Predicted effects of mutations in a two-helix minibinder against an Immunity MXAN-0049 protein domain

The target is an Immunity MXAN-0049 protein domain-containing protein from Roseobacteraceae, and the binder is a minibinder of 68 residues. The site poses a mixed chemical problem: exposed aromatic and aliphatic side chains lie close to both acidic and basic ones, so a binder must bury greasy surface while pairing charges. Structures and outcomes alike were computed, not measured, and every statement about binding here rests on structure prediction.

Target sequence: MMIYRPNTAWEDVNAGLRWSENQNPKEDTGPANPSKYMDLDSFTAKPLEHPTFEFIDRYWVVAGGTIDEVGDIFQAFDEKNAVISQRVADIIRQFEPDLHDIVQIPRMWSFGSQQRIERPCYFINVHATARTVDMGRSQIAQITQKNTGREVIRLRALTKEACVVLADAAHGRHLWRDDITLATFMSEELVRALKSAEVRGFNFKECTVITH

Starting binder sequence: MKTVLKFKMENALHSLQKELGGEDDIDSLDPADIEIMKKVYLKFREEAKKYPELQEIVEFYDEKLGLN

The two are predicted to dock like this:
């Protein structure tokens, strides 16, 4: 059984996102980090709250690439909010229909094409957690977050050998976060479904799976 | 498009920094991580240097990635 990290293929699919503060997406490249407006506490993996919905309703989400360059994932799952296409959202719901916050983005702009993205796109907030990373066998970093002053532990996943995870984390789970590092993981079954659908923009990274 | 270039460069590098466990602090990365970041940055650097509005971000990454 394989467990994967759902990384973004940034070198091959350069979509990138911004959150337009001035509400004019034609000129505004905005900040890359929406945490100022959305308390998406990714280091604690909490459900989305009402202020997040108010922000989504007010602002444009701006993808940097052209319509043809953007794939099915617009922001990495290790960001505070991943942004995904309808078909990725549908596949995730087939596996875990009521687990994640999946919220439609009402205003999405392609900066590279200078036009609105009309196909549905969604925030997904993965707040299901499980003990996943074997801290003693994995490469980790302790970091002081600049915006909060808090000490956090993050997975430093340079190689498959650096990412050692517990097989039990995938029992009954398909998309979840490690409860300490908050790194996001997918089951083999979910990854196969996404690959079979030929979704674009993922760089699925295999983990080293152990039983202890 | 210079603005599109800024968008793509910042997003690629910021996402890679998080993927390497650097969070929002590029100074937390060790030399091996910096080399990975540098490889990606160099794909953008020469084009970015052509645009005056991008010089601040070019100077930032040149300093952080040891290209100065």
């Amino acid at each position: 059984m394989m467990i994967y990290r759902p990384n973004t293929a940034w070198e091959d699919v350069n979509a990138g996102l911004r959150w337009s503060e001035n509400q004019n997406p034609k000129e505004d490249t905005g900040p890359a980090n929406p945490s100022k407006y959305m308390d998406l506490d990714s280091f604690t993996a909490k459900p989305l709250e009402h202020p997040t919905f108010e922000f989504i309703d007010r602002y444009w989400v701006v993808a940097g690439g052209t319509i043809d360059e953007v794939g099915d994932i617009f922001q990495a799952f290790d960001e505070k909010n991943a942004v995904i296409s309808q078909r990725v959202a549908d596949i995730i719901r087939q596996f875990e229909p009521d687990l994640h916050d999946i919220v439609q983005i009402p205003r999405m702009w392609s900066f590279g094409s200078q036009q609105r993205i009309e196909r549905p796109c969604y925030f997904i907030n993965v707040h299901a957690t499980a003990r996943t990373v074997d801290m003693g066998r994995s490469q980790i970093a302790q970091i002081t977050q600049k915006n909060t002053g808090r000490e956090v532990i993050r997975l430093r996943a340079l190689t498959k050998e650096a990412c050692v995870v517990l097989a039990d984390a995938a029992h009954g789970r398909h998309l979840w976060r490690d409860d300490i590092t908050l790194a996001t993981f997918m089951s083999e079954e979910l990854v196969r479904a996404l690959k079979s659908a030929e979704v674009r923009g993922f760089n699925f990274k295999e983990c080293t799976v152990i039983t202890h | 498009m210079k603005t599109v270039l800024k968008f793509k460069m910042e997003n690629a590098l910021h996402s890679l920094q998080k993927e390497l466990g650097g969070e929002d602090d590029i100074d937390s990365l060790d030399p091996a991580d910096i080399e990975i970041m540098k490889k990606v940055y160099l794909k953008f650097r020469e084009e970015a240097k052509k645009y005056p509005e991008l010089q601040e971000i070019v100077e930032f990454y040149d300093e952080k990635l040891g290209l100065n």

On the target, Trp10, Val62, Phe111 and Leu158 offer nonpolar surface, Glu11, Glu69 and Glu79 carry negative charge, and Arg18, Lys146, Arg154 and Arg156 carry positive charge. In the starting design, helix 1 of the binder ran along the first group and the neighboring charges. The acidic loop after it faced Lys146 and Arg154, and helix 2 reached Arg156 and Glu11. Each design below was compared with the running best, which at first was the starting design.

The first design carried Ser15Thr, in helix 1 of the binder. Binding to the target after this mutation was predicted to be unchanged, tentatively. Ser15 had rested against the target's Trp10, whereas Thr15 lay against the target's Thr8, and the binder's Glu19 gained a hydrogen bond to the backbone of Thr8. Both side chains are small and carry a hydroxyl, which may be why so little changed. The starting design remained the running best.

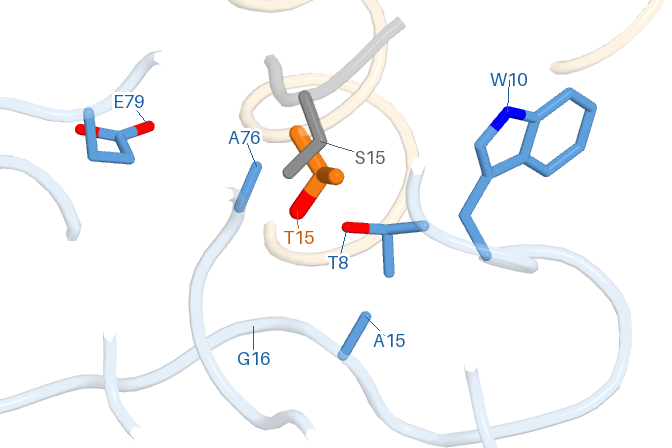
Close-up of Ser15Thr, with the old side chain gray, the new one orange and the target's residues, including Thr8 and Trp10, blue. Only one of the repeated predictions is pictured each time, with dashes for its possible hydrogen bonds; the description keeps to bonds found in a majority of the models.

Leu20Tyr, at the end of helix 1, and Asp33Ile, in helix 2, were introduced together. Within the binding region of the binder, the pair had a neutral predicted influence on binding. Tyr20 kept the contact with the target's Leu158 and added a hydrogen bond to Asn7. Ile33 gave up the salt bridge of Asp33 with the target's Arg156 and touched Leu158 instead. The modelled binder also shifted, and its Glu23 lost a salt bridge with Arg154. Gains and losses may have offset each other. The mutations were not carried forward.

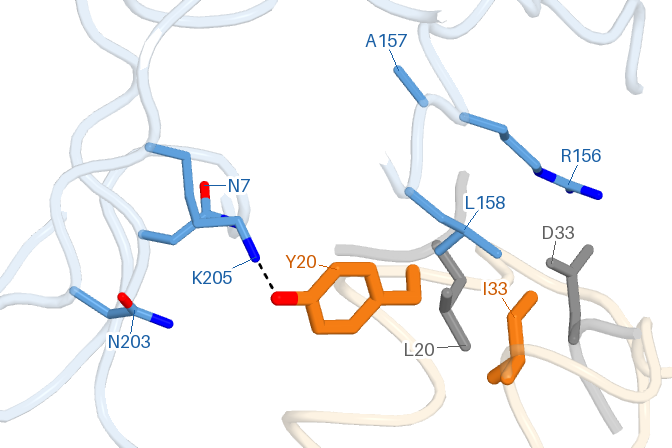
Close-up of Leu20Tyr and Asp33Ile, with target residues Asn7, Arg156 and Leu158 among those drawn.

The next design combined Phe7Gln and Lys8Arg, neighbors in helix 1. Here the two mutations lowered predicted binding. Phe7 had been buried against the target's Leu17, Arg18, Val62 and Gly64, among others, and Lys8 had paired with Glu69. The model could not place the new side chains reliably, so their contacts are unknown. Arginine keeps the positive charge of lysine, so the loss of the aromatic ring at position 7 is the likelier cause, though the pair was not separated. The starting design stayed the running best.

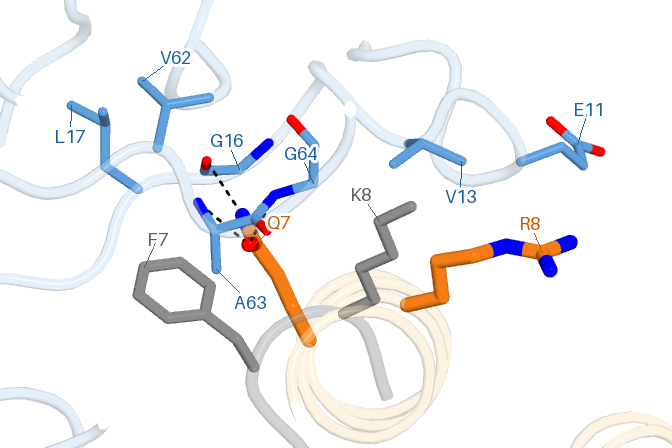
Close-up of Phe7Gln and Lys8Arg, with target residues Leu17, Val62 and Gly64 among those drawn.

Leu5Ile and Phe7Tyr, both in helix 1, came next. With them introduced into the binder, binding to the target was predicted to improve. Position 5 had no steady contact with the target before or after. Tyr7 touched the target's Arg18, Gly64 and Phe111, a shorter list than that of Phe7, so the number of contacts does not explain the gain. Tyrosine keeps the aromatic ring and adds a polar hydroxyl, which may suit a pocket bordered by an arginine. Both mutations were carried forward in the new running best.

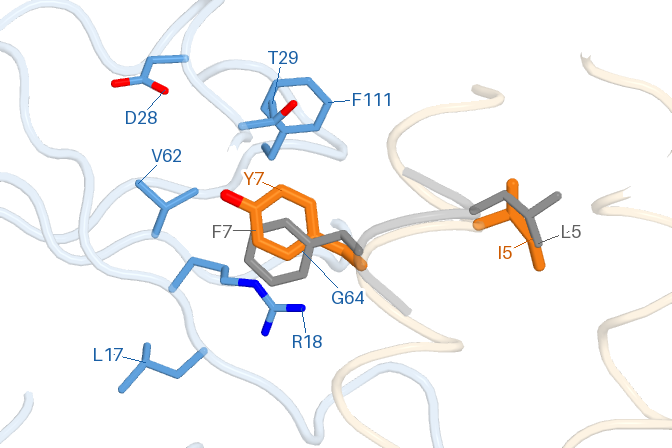
Close-up of Leu5Ile and Phe7Tyr, with target residues Arg18, Gly64 and Phe111 among those drawn.

Tyr7Trp was then paired with Ala12Gly, also in helix 1. Due to these mutations, the interaction was predicted to be severely undermined. Tyr7 had packed against the target's Arg18, Gly64 and Phe111, and Ala12 against Trp10, but neither replacement had a dependable modelled position. Tryptophan may be too large for the space that tyrosine filled, while glycine removes a nonpolar methyl group facing Trp10. The shares of the two cannot be told apart, and neither was kept.

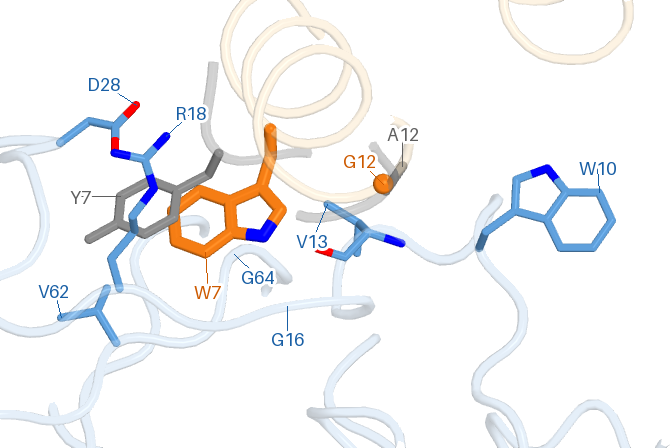
Close-up of Tyr7Trp and Ala12Gly, with target residues Trp10, Arg18 and Gly64 among those drawn.

Asp33Glu was tested alone in helix 2. Binding to the target after this mutation was predicted to be improved, tentatively. Asp33 had formed a salt bridge with the target's Arg156. Glu33 kept it and also lay against Leu158, probably because its side chain is longer. Elsewhere, the binder's Ser15 and Glu19 gained contact with the target's Trp10, and Lys43 with Glu11. Glu33 was carried forward.

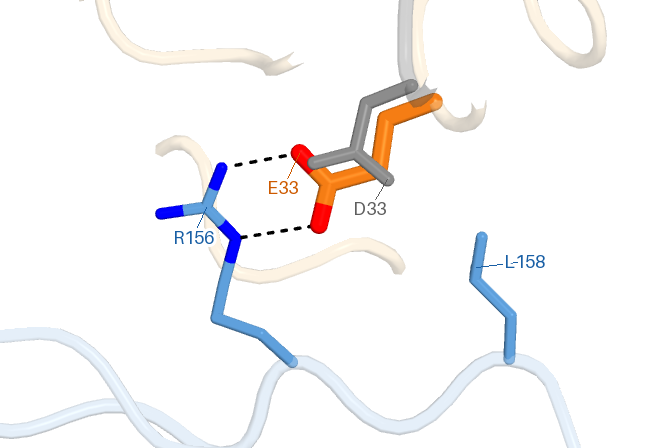
Close-up of Asp33Glu, with target residues Arg156 and Leu158.

Glu33Ser changed the same position again. Within the binding region of the binder, this mutation disfavored binding in the prediction. Ser33 made only slight contact with the target's Arg156 and Leu158, where Glu33 had held a salt bridge and a packing contact. Serine is short and uncharged, so it cannot pair with the arginine. The running best kept Glu33.

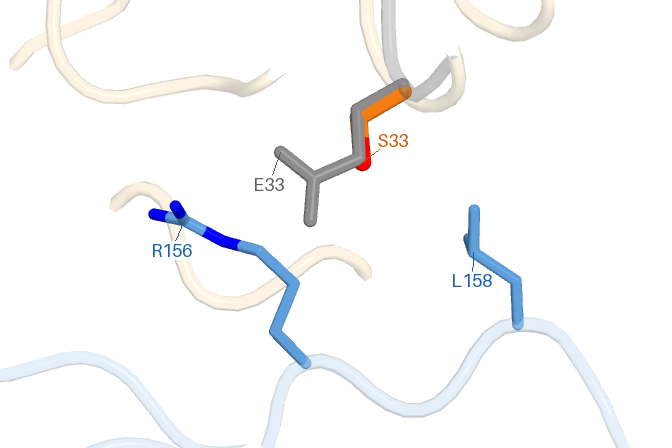
Close-up of Glu33Ser, with target residues Arg156 and Leu158.

Ala12Met, in helix 1, was combined with Asp24Thr, in the loop. Here the two mutations lowered predicted binding by a large margin. Met12 packed more firmly against the target's Trp10 than Ala12 had. Thr24, however, had no steady contact, whereas Asp24 had bonded to the backbone of Lys146 and Asn147. The binder's Glu23 also lost its hydrogen bond to Gln145. Removing a negative charge beside Lys146 may have contributed, but the design does not isolate it. Neither mutation was retained.

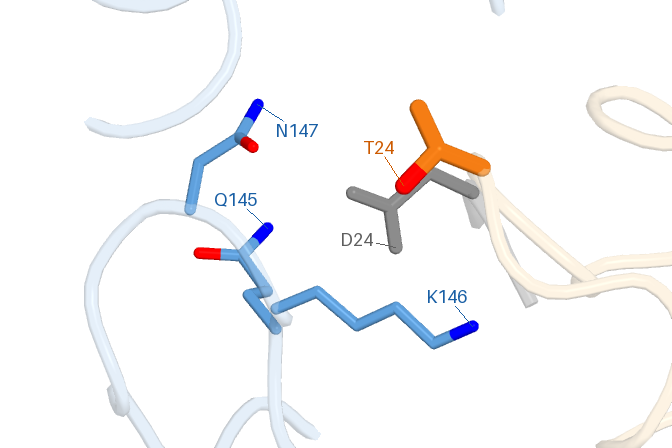
Close-up of Asp24Thr, with target residues Gln145, Lys146 and Asn147.

Asp25Glu, in the same loop, was made alone. With it introduced into the binder, binding to the target was predicted to weaken greatly. Glu25 preserved the salt bridge and packing with the target's Lys146, so its own contacts do not account for the drop. The neighboring Asp24 lost its contacts with Lys146, and one inference is that the longer side chain crowded it out. Asp25 stayed in the running best.

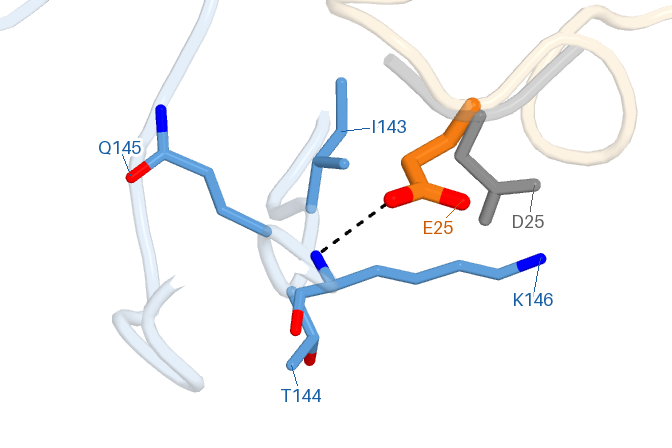
Close-up of Asp25Glu, with target residues Gln145 and Lys146 among those drawn.

Lys18Tyr was a single mutation in helix 1. Due to it, the interaction was predicted to be reinforced. Lys18 had made only loose contact with the target's Asp78, Glu79 and Lys80, while Tyr18 packed against Glu79. The aromatic ring probably offers a broader surface than the lysine chain, even without a positive charge to face the glutamate. Tyr18 joined the running best.

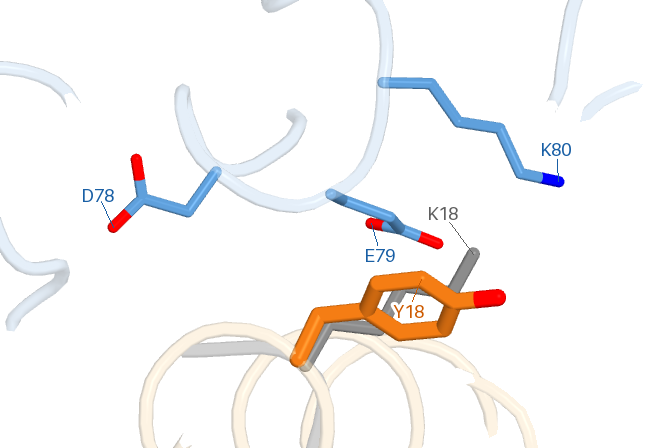
Close-up of Lys18Tyr, with target residues Asp78, Glu79 and Lys80.

Asp24Phe and Leu29Phe placed two aromatic residues in the loop. Binding to the target after these mutations was predicted to be much reduced, tentatively as to cause, since the model settled on no trustworthy arrangement. Asp24 had packed against the target's Gln145 and Lys146 and bonded to the backbone of Lys146 and Asn147. Leu29 had made only light contact with Arg156. Phenylalanine cannot replace the charge or hydrogen bonds of Asp24, a plausible reason for the loss. The running best was unchanged.

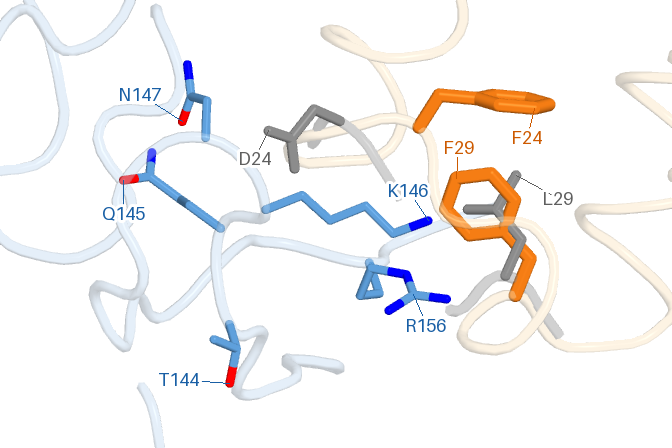
Close-up of Asp24Phe and Leu29Phe, laid onto the earlier design's pose, with target residues Lys146, Asn147 and Arg156 among those drawn.

Asp24Arg was paired with Lys43Glu, in helix 2. Within the binding region of the binder, the pair strongly disfavored binding in the prediction. Each mutation reversed a charge, setting Arg24 near the target's Lys146 and Glu43 near its Glu11. Like charges repel, which would fit the outcome, but no clear binding arrangement emerged to confirm it. Both were dropped.

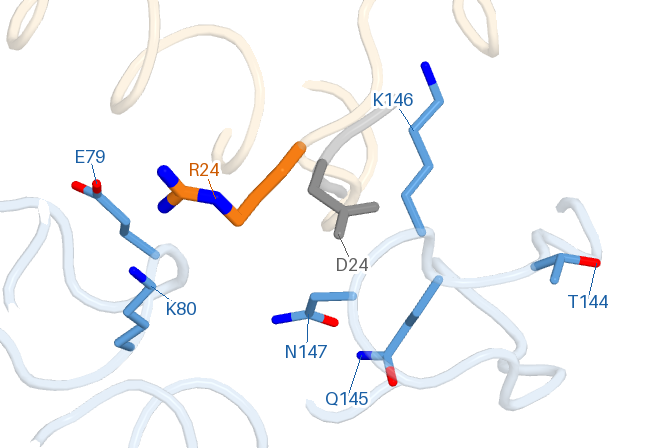
Close-up of Asp24Arg, laid onto the earlier design's pose, with target residues Lys80, Lys146 and Asn147 among those drawn.

Asp24Arg appeared again, now with Glu33Asp. Here the two mutations lowered predicted binding by a large margin. Arg24 left Lys146 and turned to the target's Asn33 and Ser35, ending close to the like-charged Lys80. Asp33 kept the salt bridge with Arg156 but lost Leu158. The repulsion at Lys80 may have added to the cost. The running best kept Asp24 and Glu33.

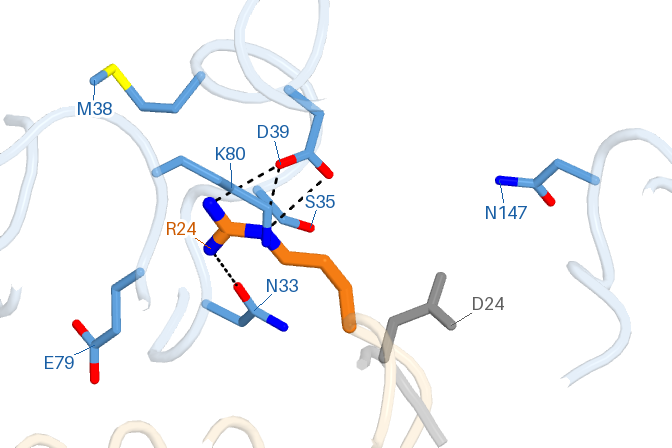
Close-up of Asp24Arg, with target residues Asn33, Ser35 and Lys80 among those drawn.

Glu33Asp was then tested alone. With it introduced into the binder, binding to the target was predicted to weaken, though less severely than when Asp24Arg accompanied it, which suggests that Arg24 did harm of its own. Asp33 still paired with the target's Arg156 but no longer reached Leu158, as expected of a shorter side chain. Glu33 was retained.

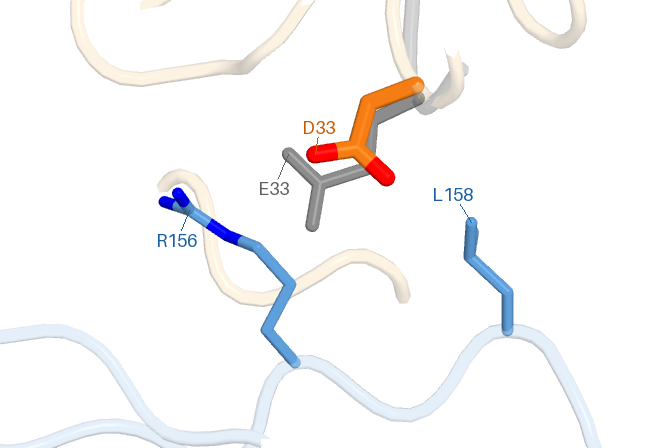
Close-up of Glu33Asp, with target residues Arg156 and Leu158.

Ala12Leu was combined with Glu33Asp. Due to these mutations, the interaction was predicted to be severely undermined, more so than by Glu33Asp alone, so Leu12 appeared to add to the loss. Leu12 still packed against the target's Trp10, as Ala12 had, while Asp33 made only faint contact with Arg156 and Leu158. The added bulk at position 12 may have disturbed the fit. The running best was unchanged.

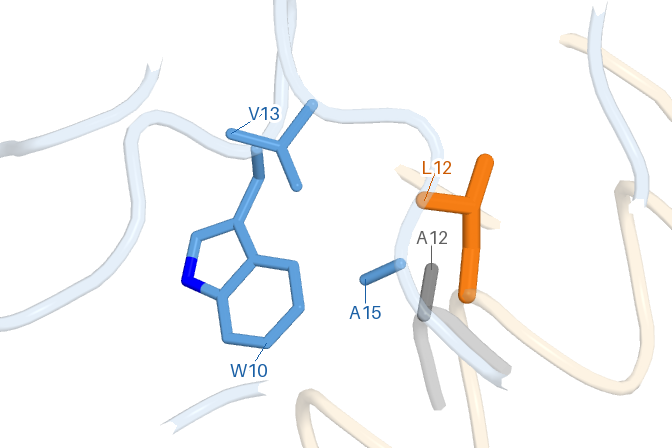
Close-up of Ala12Leu, with target residues Trp10, Val13 and Ala15.

Ala12Met and Leu16Asn changed two helix 1 residues that both packed against the target's Trp10. Binding to the target after these mutations was predicted to be greatly reduced, tentatively as to cause, because the new side chains had no reliable modelled position. Asparagine puts a polar group where leucine had met an aromatic ring, a likely but unisolated handicap. Neither mutation was kept.

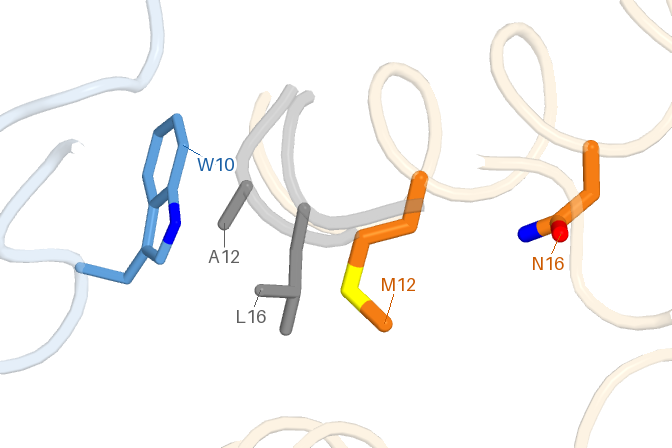
Close-up of Ala12Met and Leu16Asn, laid onto the earlier design's pose, with target residue Trp10.

Glu23Asp, in the loop, was joined with Ile36Gln, in helix 2. Within the binding region of the binder, the pair favored binding in the prediction. Asp23 kept the salt bridge with the target's Arg154 and the hydrogen bond to Gln145, but lost contact with Val152. Gln36 touched Leu158 more lightly than Ile36 had. These contacts do not explain the gain, and the two mutations were not separated. Both were carried forward.

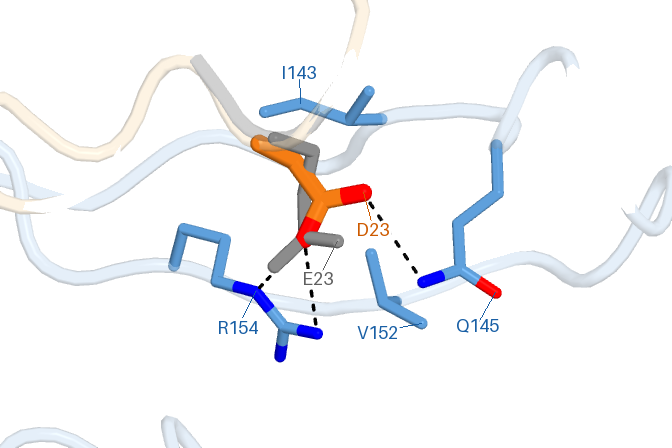
Close-up of Glu23Asp, with target residues Ile143, Gln145, Val152 and Arg154.

This last design was the best overall, predicted to bind far better than the starting design. It carried Leu5Ile, Phe7Tyr, Lys18Tyr, Glu23Asp, Asp33Glu and Ile36Gln.

Final binder sequence: MKTVIKYKMENALHSLQYELGGDDDIDSLDPAEIEQMKKVYLKFREEAKKYPELQEIVEFYDEKLGLN

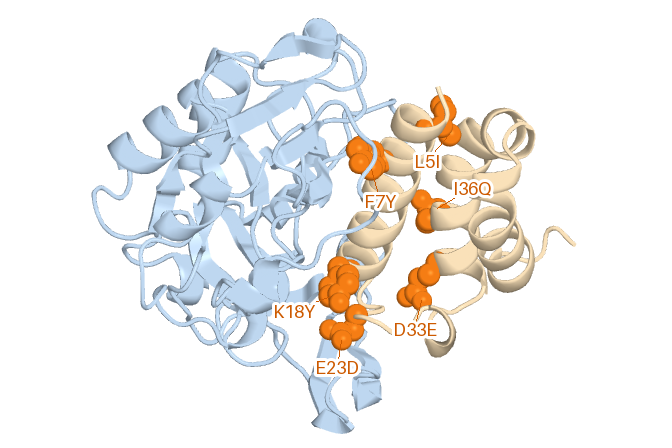
The whole final complex, with the target pale blue, the binder pale orange and the side chains that differ from the start shown as orange spheres.

Taken together, the predictions favor a binder whose helix 1 presents a tyrosine at position 7 to the target's Arg18, Val62 and Gly64, and another at position 18 to Glu79. At position 7, glutamine and tryptophan fared worse, each alongside a second mutation. Facing Trp10, the predictions favor a small alanine at position 12, since glycine, methionine and leucine all appeared in much weaker designs, and a leucine at position 16, though no change there was tested alone. Position 15 tolerated serine or threonine.

In the loop, they favor aspartates at positions 24 and 25 beside Lys146. Threonine, phenylalanine and arginine at position 24 all came with large predicted losses, always in company, and even the conservative change to glutamate at position 25 was costly by itself. An acidic residue at position 23 suits Arg154. In helix 2, position 33 is best served by glutamate, long enough to pair with Arg156 and still reach Leu158; aspartate and serine were both weaker there. What to avoid, on these predictions, is extra bulk at position 12, lost or reversed charge beside Lys146, and a short side chain opposite Arg156.